# Side-chain swaps in a nanobody against PilZ

The target was the pilus assembly protein PilZ from Gammaproteobacteria.

Target sequence: MVDNDRRVHSRTALSAKVKVVHEQFGEFVFSTRDISDGGVFIVLNDEPFAPQLGDKVTVQVQGLPVPAPTLDMVVVRQTNDGFGLQFDQNDE

Starting nanobody, numbered sequentially rather than by an antibody scheme: QVQLVESGGGLVQAGGSLRLSCAASGFTISGYTMAWYRQAPGKEREWVAAISKKGDATKYADSVKGRFTISRDNAKNTVYLQMNSLKPEDTAVYYCYVSIEEKYWGQGTQVTVSA

The two are predicted to dock like this:
């Protein structure tokens, strides 16, 4: 199967901490499972976070020597294990 | 097939209480985060409360904190919303929600709080 050739060249299985802020649910710190140029999958263990597909969040990588930028992202995939986020493309 | 069926709505005076139930079928709720949303006339659907998979953690919208309690009974495959100290501003159709691979909403139950 070769359907994964849409991947960007730098794909990393990364367990980093990210701060996710949702307008209604507030702020959570999650671990990530995958980070790529197109998005990130956040891991949901037992947090009470149930956003809708299409909800906007902000995401900031934690634990860096200087503060990471805050990224605008959109919930595009939900599973029992967590959420897939992609960059919000409407920031023209 | 996944179904969520809400019940327990009705007309109540301000300051009163109602308990909503959400009976699930077609899946077992024990593995999933569950939530309540509501939609008032002329407004967008808004999140109200969420309960974690194990039931150990809950979170509430600011407008309902201290008045509403979400709970779950996995043996009955049911989620509850206890609503106390109701205000006219709580008037809405209340929906049960689960995210699996797709969005699943119940049909809604009407809650009307009179002044």
């Amino acid at each position: 199967m070769v359907d994964n050739d849409r991947r960007v060249h730098s794909r990393t299985a990364l367990s980093a901490k990210v701060k996710v802020v949702h307008e209604q649910f507030g702020e959570f710190v999650f671990s990530t499972r995958d980070i790529s140029d197109g998005g990130v999958f956040i891991v949901l263990n037992d947090e009470p976070f149930a956003p809708q597909l299409g909800d906007k969040v902000t995401v900031q990588v934690q634990g860096l020597p200087v503060p990471a930028p805050t990224l605008d992202m959109v919930v595009v995939r939900q599973t029992n294990d967590g959420f897939g986020l992609q960059f919000d493309q409407n920031d023209e | 097939q996944v179904q969520l069926v809400e019940s327990g709505g009705g007309l109540v005076q301000a300051g009163g209480s109602l308990r909503l139930s959400c009976a699930a079928s077609g899946f077992t709720i024990s593995g999933y985060t569950m939530a309540w949303y509501r939609q008032a006339p002329g407004k967008e659907r808004e999140w109200v409360a969420a309960i974690s998979k194990k039931g150990d953690a809950t979170k509430y919208a600011d407008s309902v904190k201290g008045r509403f309690t979400i709970s779950r009974d996995n043996a009955k495959n049911t989620v509850y919303l206890q609503m106390n100290s109701l205000k006219p501003e709580d008037t809405a159709v209340y929906y049960c929600y689960v995210s699996i691979e797709e969005k699943y909403w119940g049909q809604g139950t009407q809650v009307t709080v009179s002044a």

All structures and effects here were computed, not measured, and reflect how a structure predictor rated the interface.

## T33H and A57V

The binder's T33 in CDR1 and A57 in CDR2 both rested against target P48. Swapping them together was predicted to be very harmful, and the mutant could not be placed reliably. Larger side chains may have crowded the proline, though neither swap was tested alone.

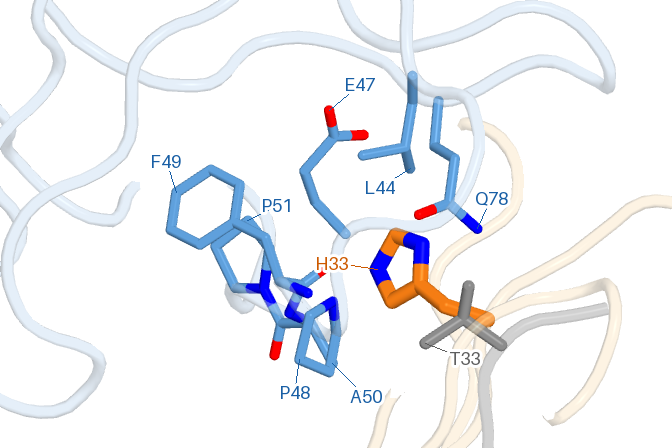
T33H near target P48 and F49, with the old side chain gray, the new one orange and target residues blue. Throughout, dashed lines are the polar contacts of just the one model drawn; the text follows the consensus of the predictions, so the two can differ.

## Y32S and Y97K

In CDR1, Y32 lay against target N80. In CDR3, Y97 touched target A50 and hydrogen-bonded to Q78 and the P51 backbone. The modelled interface improved, making this mutant the reference for subsequent swaps.

S32 hydrogen-bonded to target N80, which binder I100 now also touched. K97 kept both of the tyrosine's hydrogen bonds and leaned on target Q52. Slimmer polar side chains may have suited these polar partners, but their contributions could not be separated.

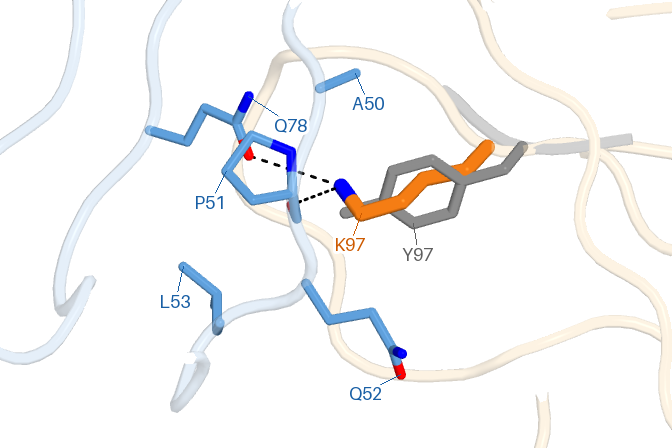
Y97K beside target A50, P51, Q52 and Q78.

## G31S and T33L

Within CDR1, G31 grazed target N80 and T33 met P48. The pair of swaps was predicted to diminish binding sharply. L33 still reached the proline and the S31 backbone bonded to N80, but binder S32, S52 and K53 lost hydrogen bonds to target N80, D46 and L44, respectively. This suggested a disturbance spreading into CDR2.

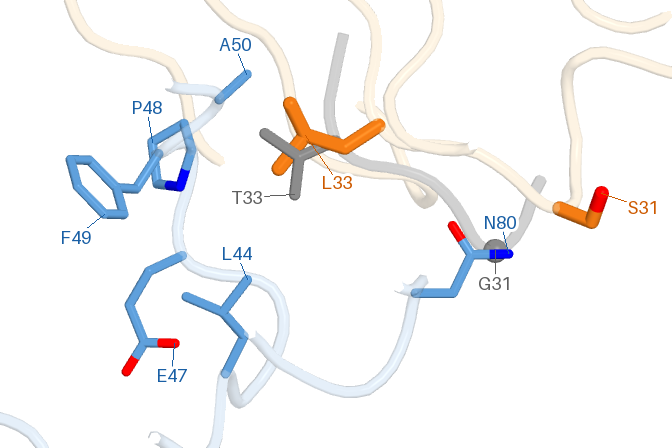
G31S and T33L with target P48 and N80.

## S99N

S99 in CDR3 sat against target Q78. Asparagine was predicted to boost binding and was carried into the reference.

N99 hydrogen-bonded to the target's F49 backbone, touched A50 and F83, and formed a main-chain hydrogen bond with N80. Binder I100 traded its N80 contact for a backbone bond to target Q78, while K97 gained contact with target A50. The longer amide probably reached a partner that serine could not, helping to seat the loop.

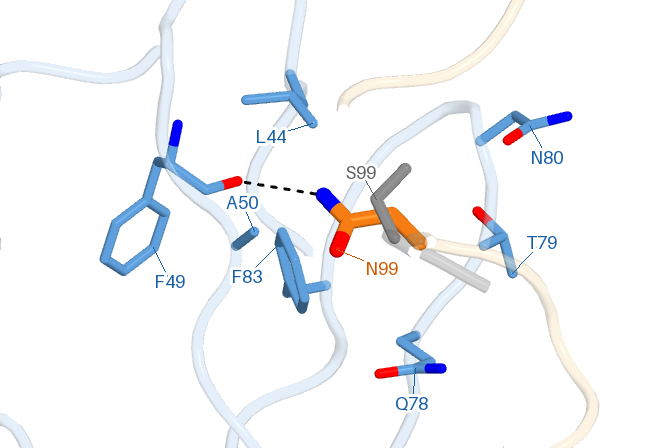
S99N among target F49, A50, Q78, N80 and F83.

## A50Y and K54S

In the binder's CDR2, A50 touched target P48, while K54 lay against target D46 and bonded to it through its backbone. The modelled interface deteriorated severely, leaving no dependable arrangement. Tyrosine may have been too large beside the proline, although losing the lysine could also have mattered.

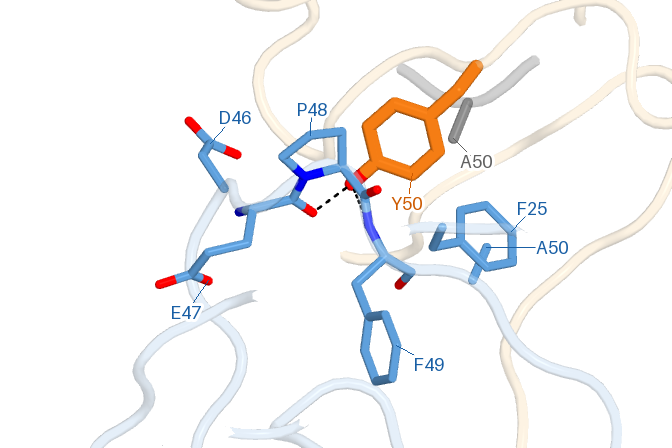
Binder A50Y near target F25 and P48.

## N99W and K103F

CDR3 used N99 to engage target F49, A50 and N80, and K103 to touch target L53. Making both aromatic was predicted to be highly harmful. No trustworthy complex emerged, perhaps because tryptophan could not reproduce the amide's hydrogen-bond geometry.

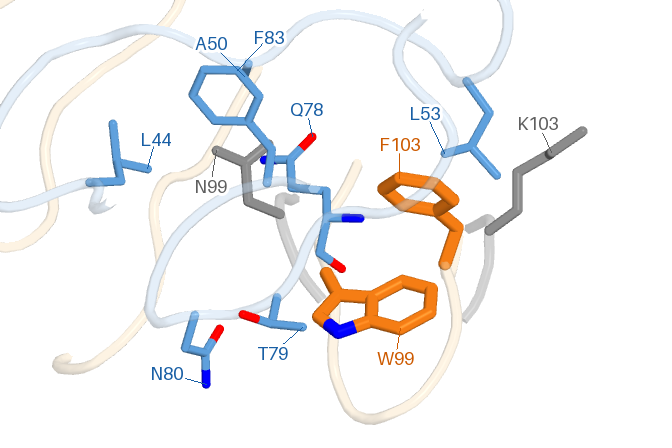
N99W and K103F with target A50, L53 and N80.

## S52L and K53P

The CDR2 residues S52 and K53 both hydrogen-bonded to target D46, and K53 also contacted L44, N45 and N80. Predicted binding diminished greatly, and the binder's placement became uncertain. Leucine lacks a hydroxyl and proline lacks a backbone NH, so either could have undone the bonds to D46.

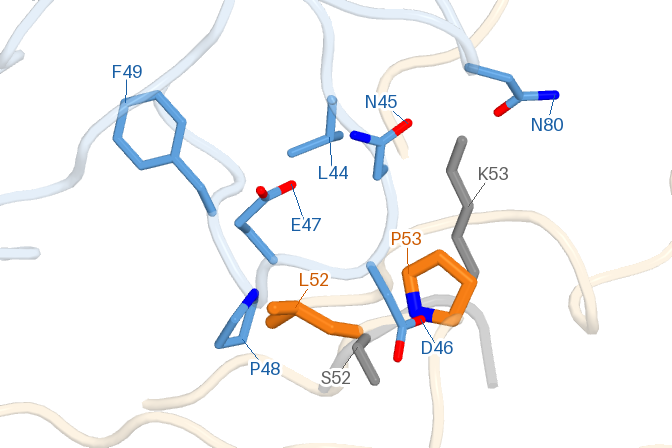
S52L and K53P, overlaid on the earlier design's pose, near target N45 and D46.

## K53A

Binder K53 bonded to the target's L44 and N80 backbones, touched N45, and held D46 through its own backbone. Trimming it to alanine was predicted to be harmless but brought no gain, so the reference kept lysine. A53 retained only the D46 bond, and binder S32 lost its bond to N80. The main chain apparently mattered more here than the side chain.

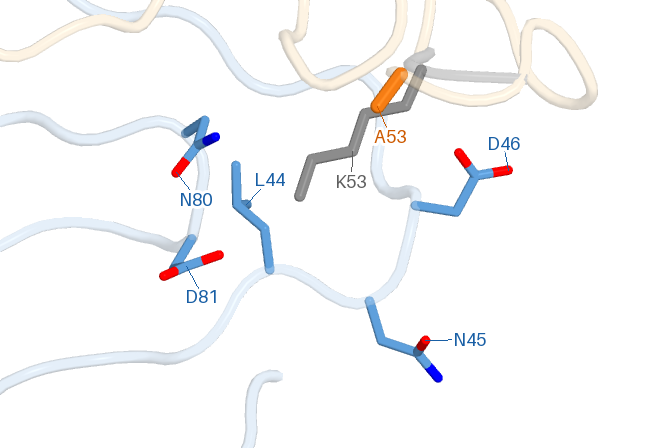
K53A beside target L44, N45, D46 and N80.

## K59Y

K59 in CDR2 lay across target F25, F28 and P48. With this single swap, the modelled interface deteriorated drastically and no convincing pose remained. Although tyrosine often pairs well with phenylalanines, this patch may have needed lysine's slender, flexible hydrocarbon stem.

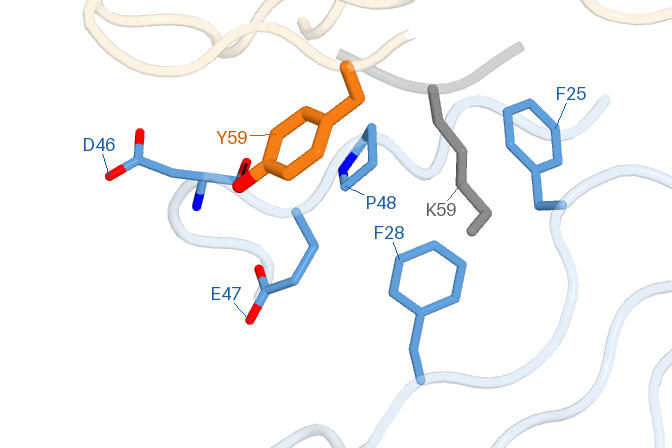
K59Y facing target F25, F28 and P48.

## E101L

E101 in CDR3 only brushed target Q78 and T79. Leucine was predicted to be harmful. It found no lasting partner, and despite some gains elsewhere, binder K97 lost its contacts with target A50 and P51, and K53 stopped touching N45. Removing a negative charge near target R77 may have shifted the binder.

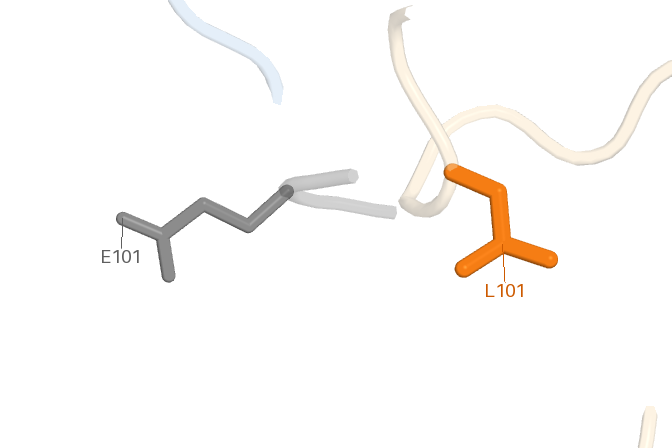
E101L, with the old binder overlaid on the new pose and no target residue near enough to draw.

## G31L and E102Y

G31 in CDR1 skimmed target N80, while the backbone of E102 in CDR3 bonded to target Q78. Together the swaps were predicted to be helpful, and both entered the reference. L31 still made only glancing contact and Y102 kept the same bond, so the contacts did not explain the gain.

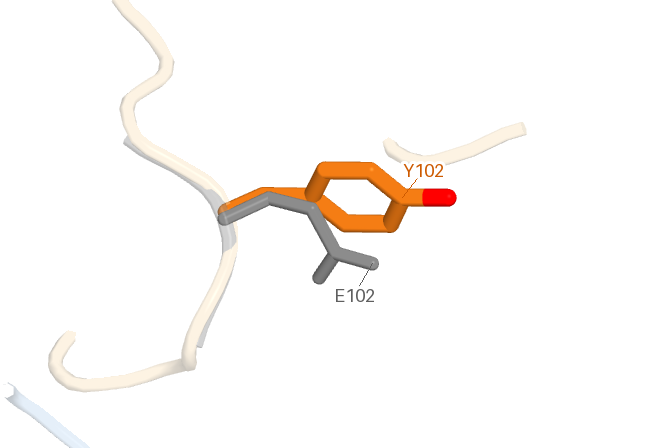
E102Y, with no target residue close enough to show.

## T33M and N99K

Binder T33 touched target P48, next to the F49 backbone held by N99, which also engaged target A50 and N80. These swaps were predicted to diminish binding steeply. The mutant had no reliable pose, and either change might have spoiled the fit to this target loop.

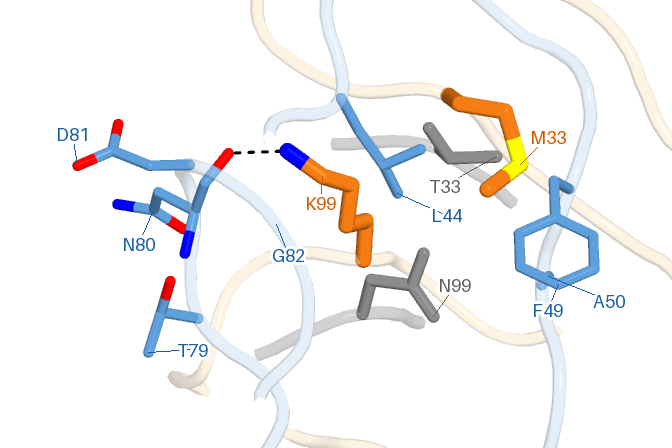
T33M and N99K near target F49, A50 and N80.

## N99K

Here lysine alone replaced the CDR3 asparagine that bridged target F49 and N80. The modelled interface deteriorated badly, again without a credible placement. N99K was therefore sufficient for a large loss, leaving the effect of T33M unknown. The site probably could not accommodate a long, charged side chain.

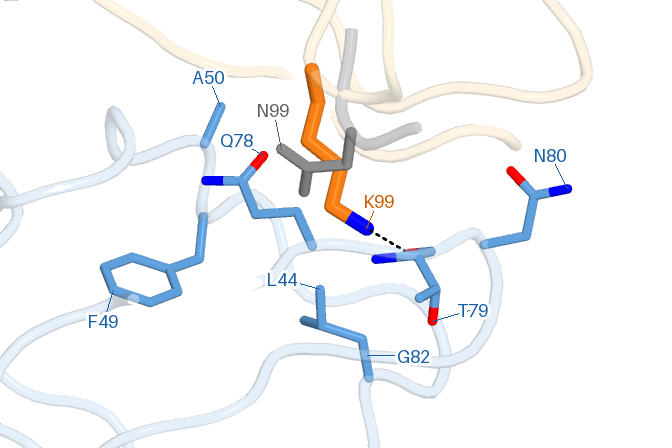
N99K among target F49, A50, Q78 and N80.

## T33S and T58P

Target P48 supported T33 in CDR1 but scarcely met T58 in CDR2. The combination was predicted to be very harmful, and the complex could not be modelled with confidence. Losing threonine's methyl group may have loosened the packing, or proline may have distorted CDR2.

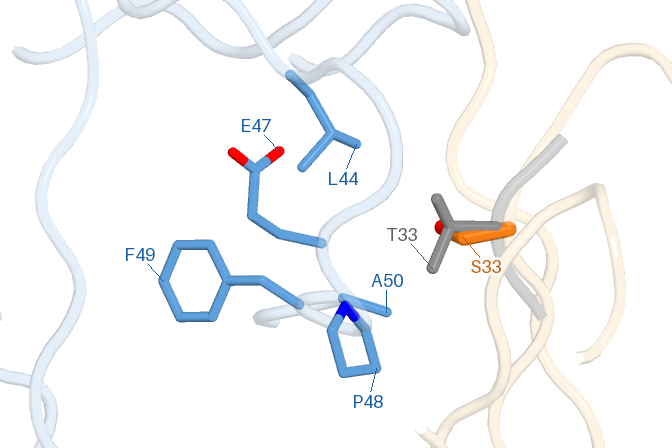
T33S, overlaid on the earlier design's pose, near target P48 and F49.

## K97G and Y102R

In CDR3, K97 touched target A50 and bonded to P51 and Q78, while the Y102 backbone also bonded to Q78. Predicted binding diminished markedly. G97 kept no stable contact, and R102 hardly reached Q78. Although unchanged, binder N99 gave up target F49, A50 and N80 to rest on Q78, suggesting that the CDR3 contacts depended on one another.

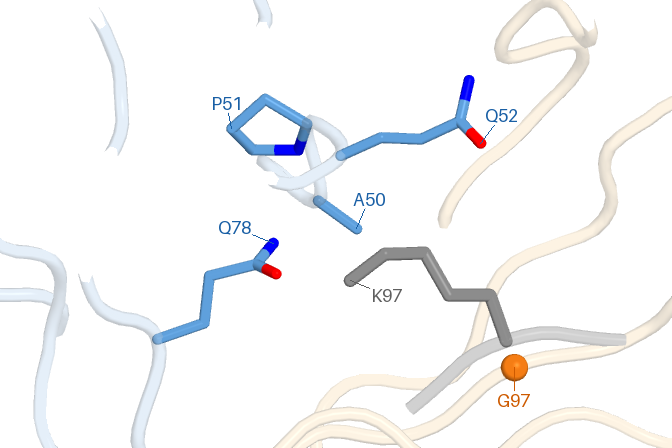
K97G beside target A50, P51, Q52 and Q78.

## N99D and I100L

N99 held the target's F49 and N80 backbones, and its CDR3 neighbor I100 made a backbone bond to Q78. A severe deterioration of the modelled interface followed, with no well-defined pose. Aspartate matches asparagine in size but its side chain cannot donate a hydrogen bond, a plausible cause, although I100L may have contributed.

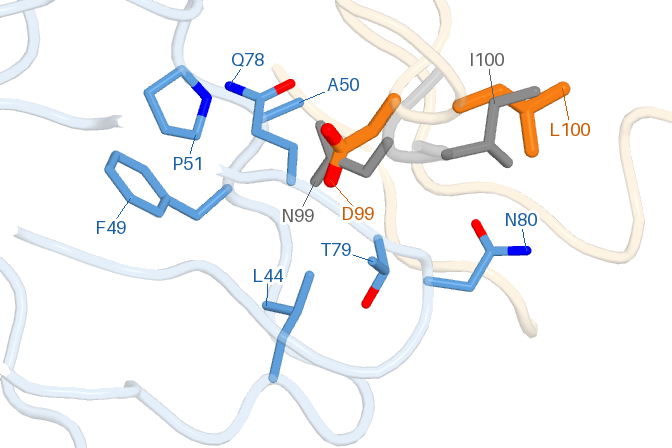
N99D and I100L with target F49, Q78 and N80.

## T33W and A50I

The binder's T33 in CDR1 and A50 in CDR2 both pressed on target P48. Enlarging both was predicted to be strongly harmful. The binder could not be confidently positioned, possibly because the added bulk filled the space the proline had occupied.

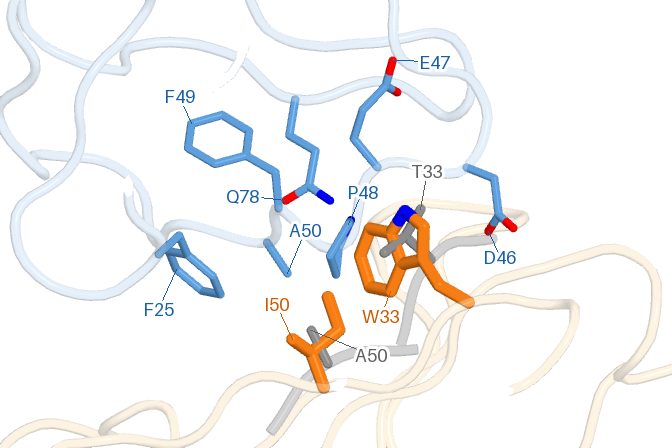
Binder T33W and A50I near target F25, P48 and F49.

## The resulting design

The best design carried G31L, Y32S, Y97K, S99N and E102Y. Its modelled interface was greatly improved over the start, though predicted with only moderate confidence.

Final sequence: QVQLVESGGGLVQAGGSLRLSCAASGFTISLSTMAWYRQAPGKEREWVAAISKKGDATKYADSVKGRFTISRDNAKNTVYLQMNSLKPEDTAVYYCKVNIEYKYWGQGTQVTVSA

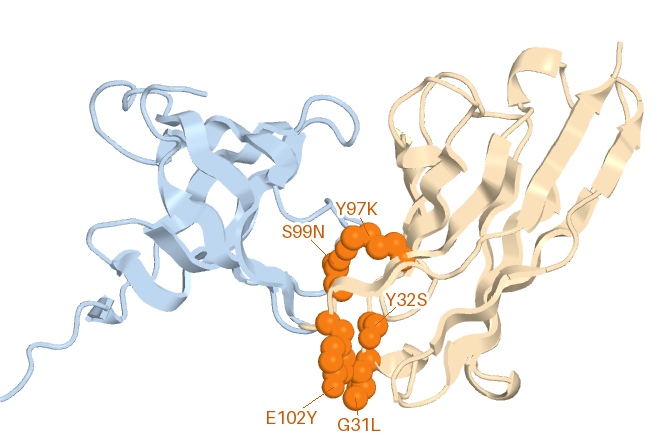
The final complex, with the target pale blue, the binder pale orange and side chains that differ from the start as orange spheres.

## What PilZ wants from a binder

The predictions favored a CDR3 that hydrogen-bonded to the target's backbone and to Q78. The clearest preference was for asparagine's neutral amide at binder position 99. Glutamate was preferred to leucine at 101 and formed a salt bridge with target R77 in the final model. Polar S32 with long K97, and L31 with Y102, were favored as pairs.

Around target P48, the best model kept compact binder residues at T33, A50 and A57, with flexible K59 also reaching target F25 and F28. The binder's S52 hydroxyl and backbone at 53 and 54 held target D46, while the K53 side chain was dispensable. The untested framework aromatics Y37, W47 and W105 covered target Q24, F25 and Q52.

The predictions argued directly against tyrosine at binder position 59, lysine at 99 and leucine at 101. Paired swaps gave less specific warnings against replacing T33, adding bulk around target P48, putting proline in CDR2 and removing the side chain at 97.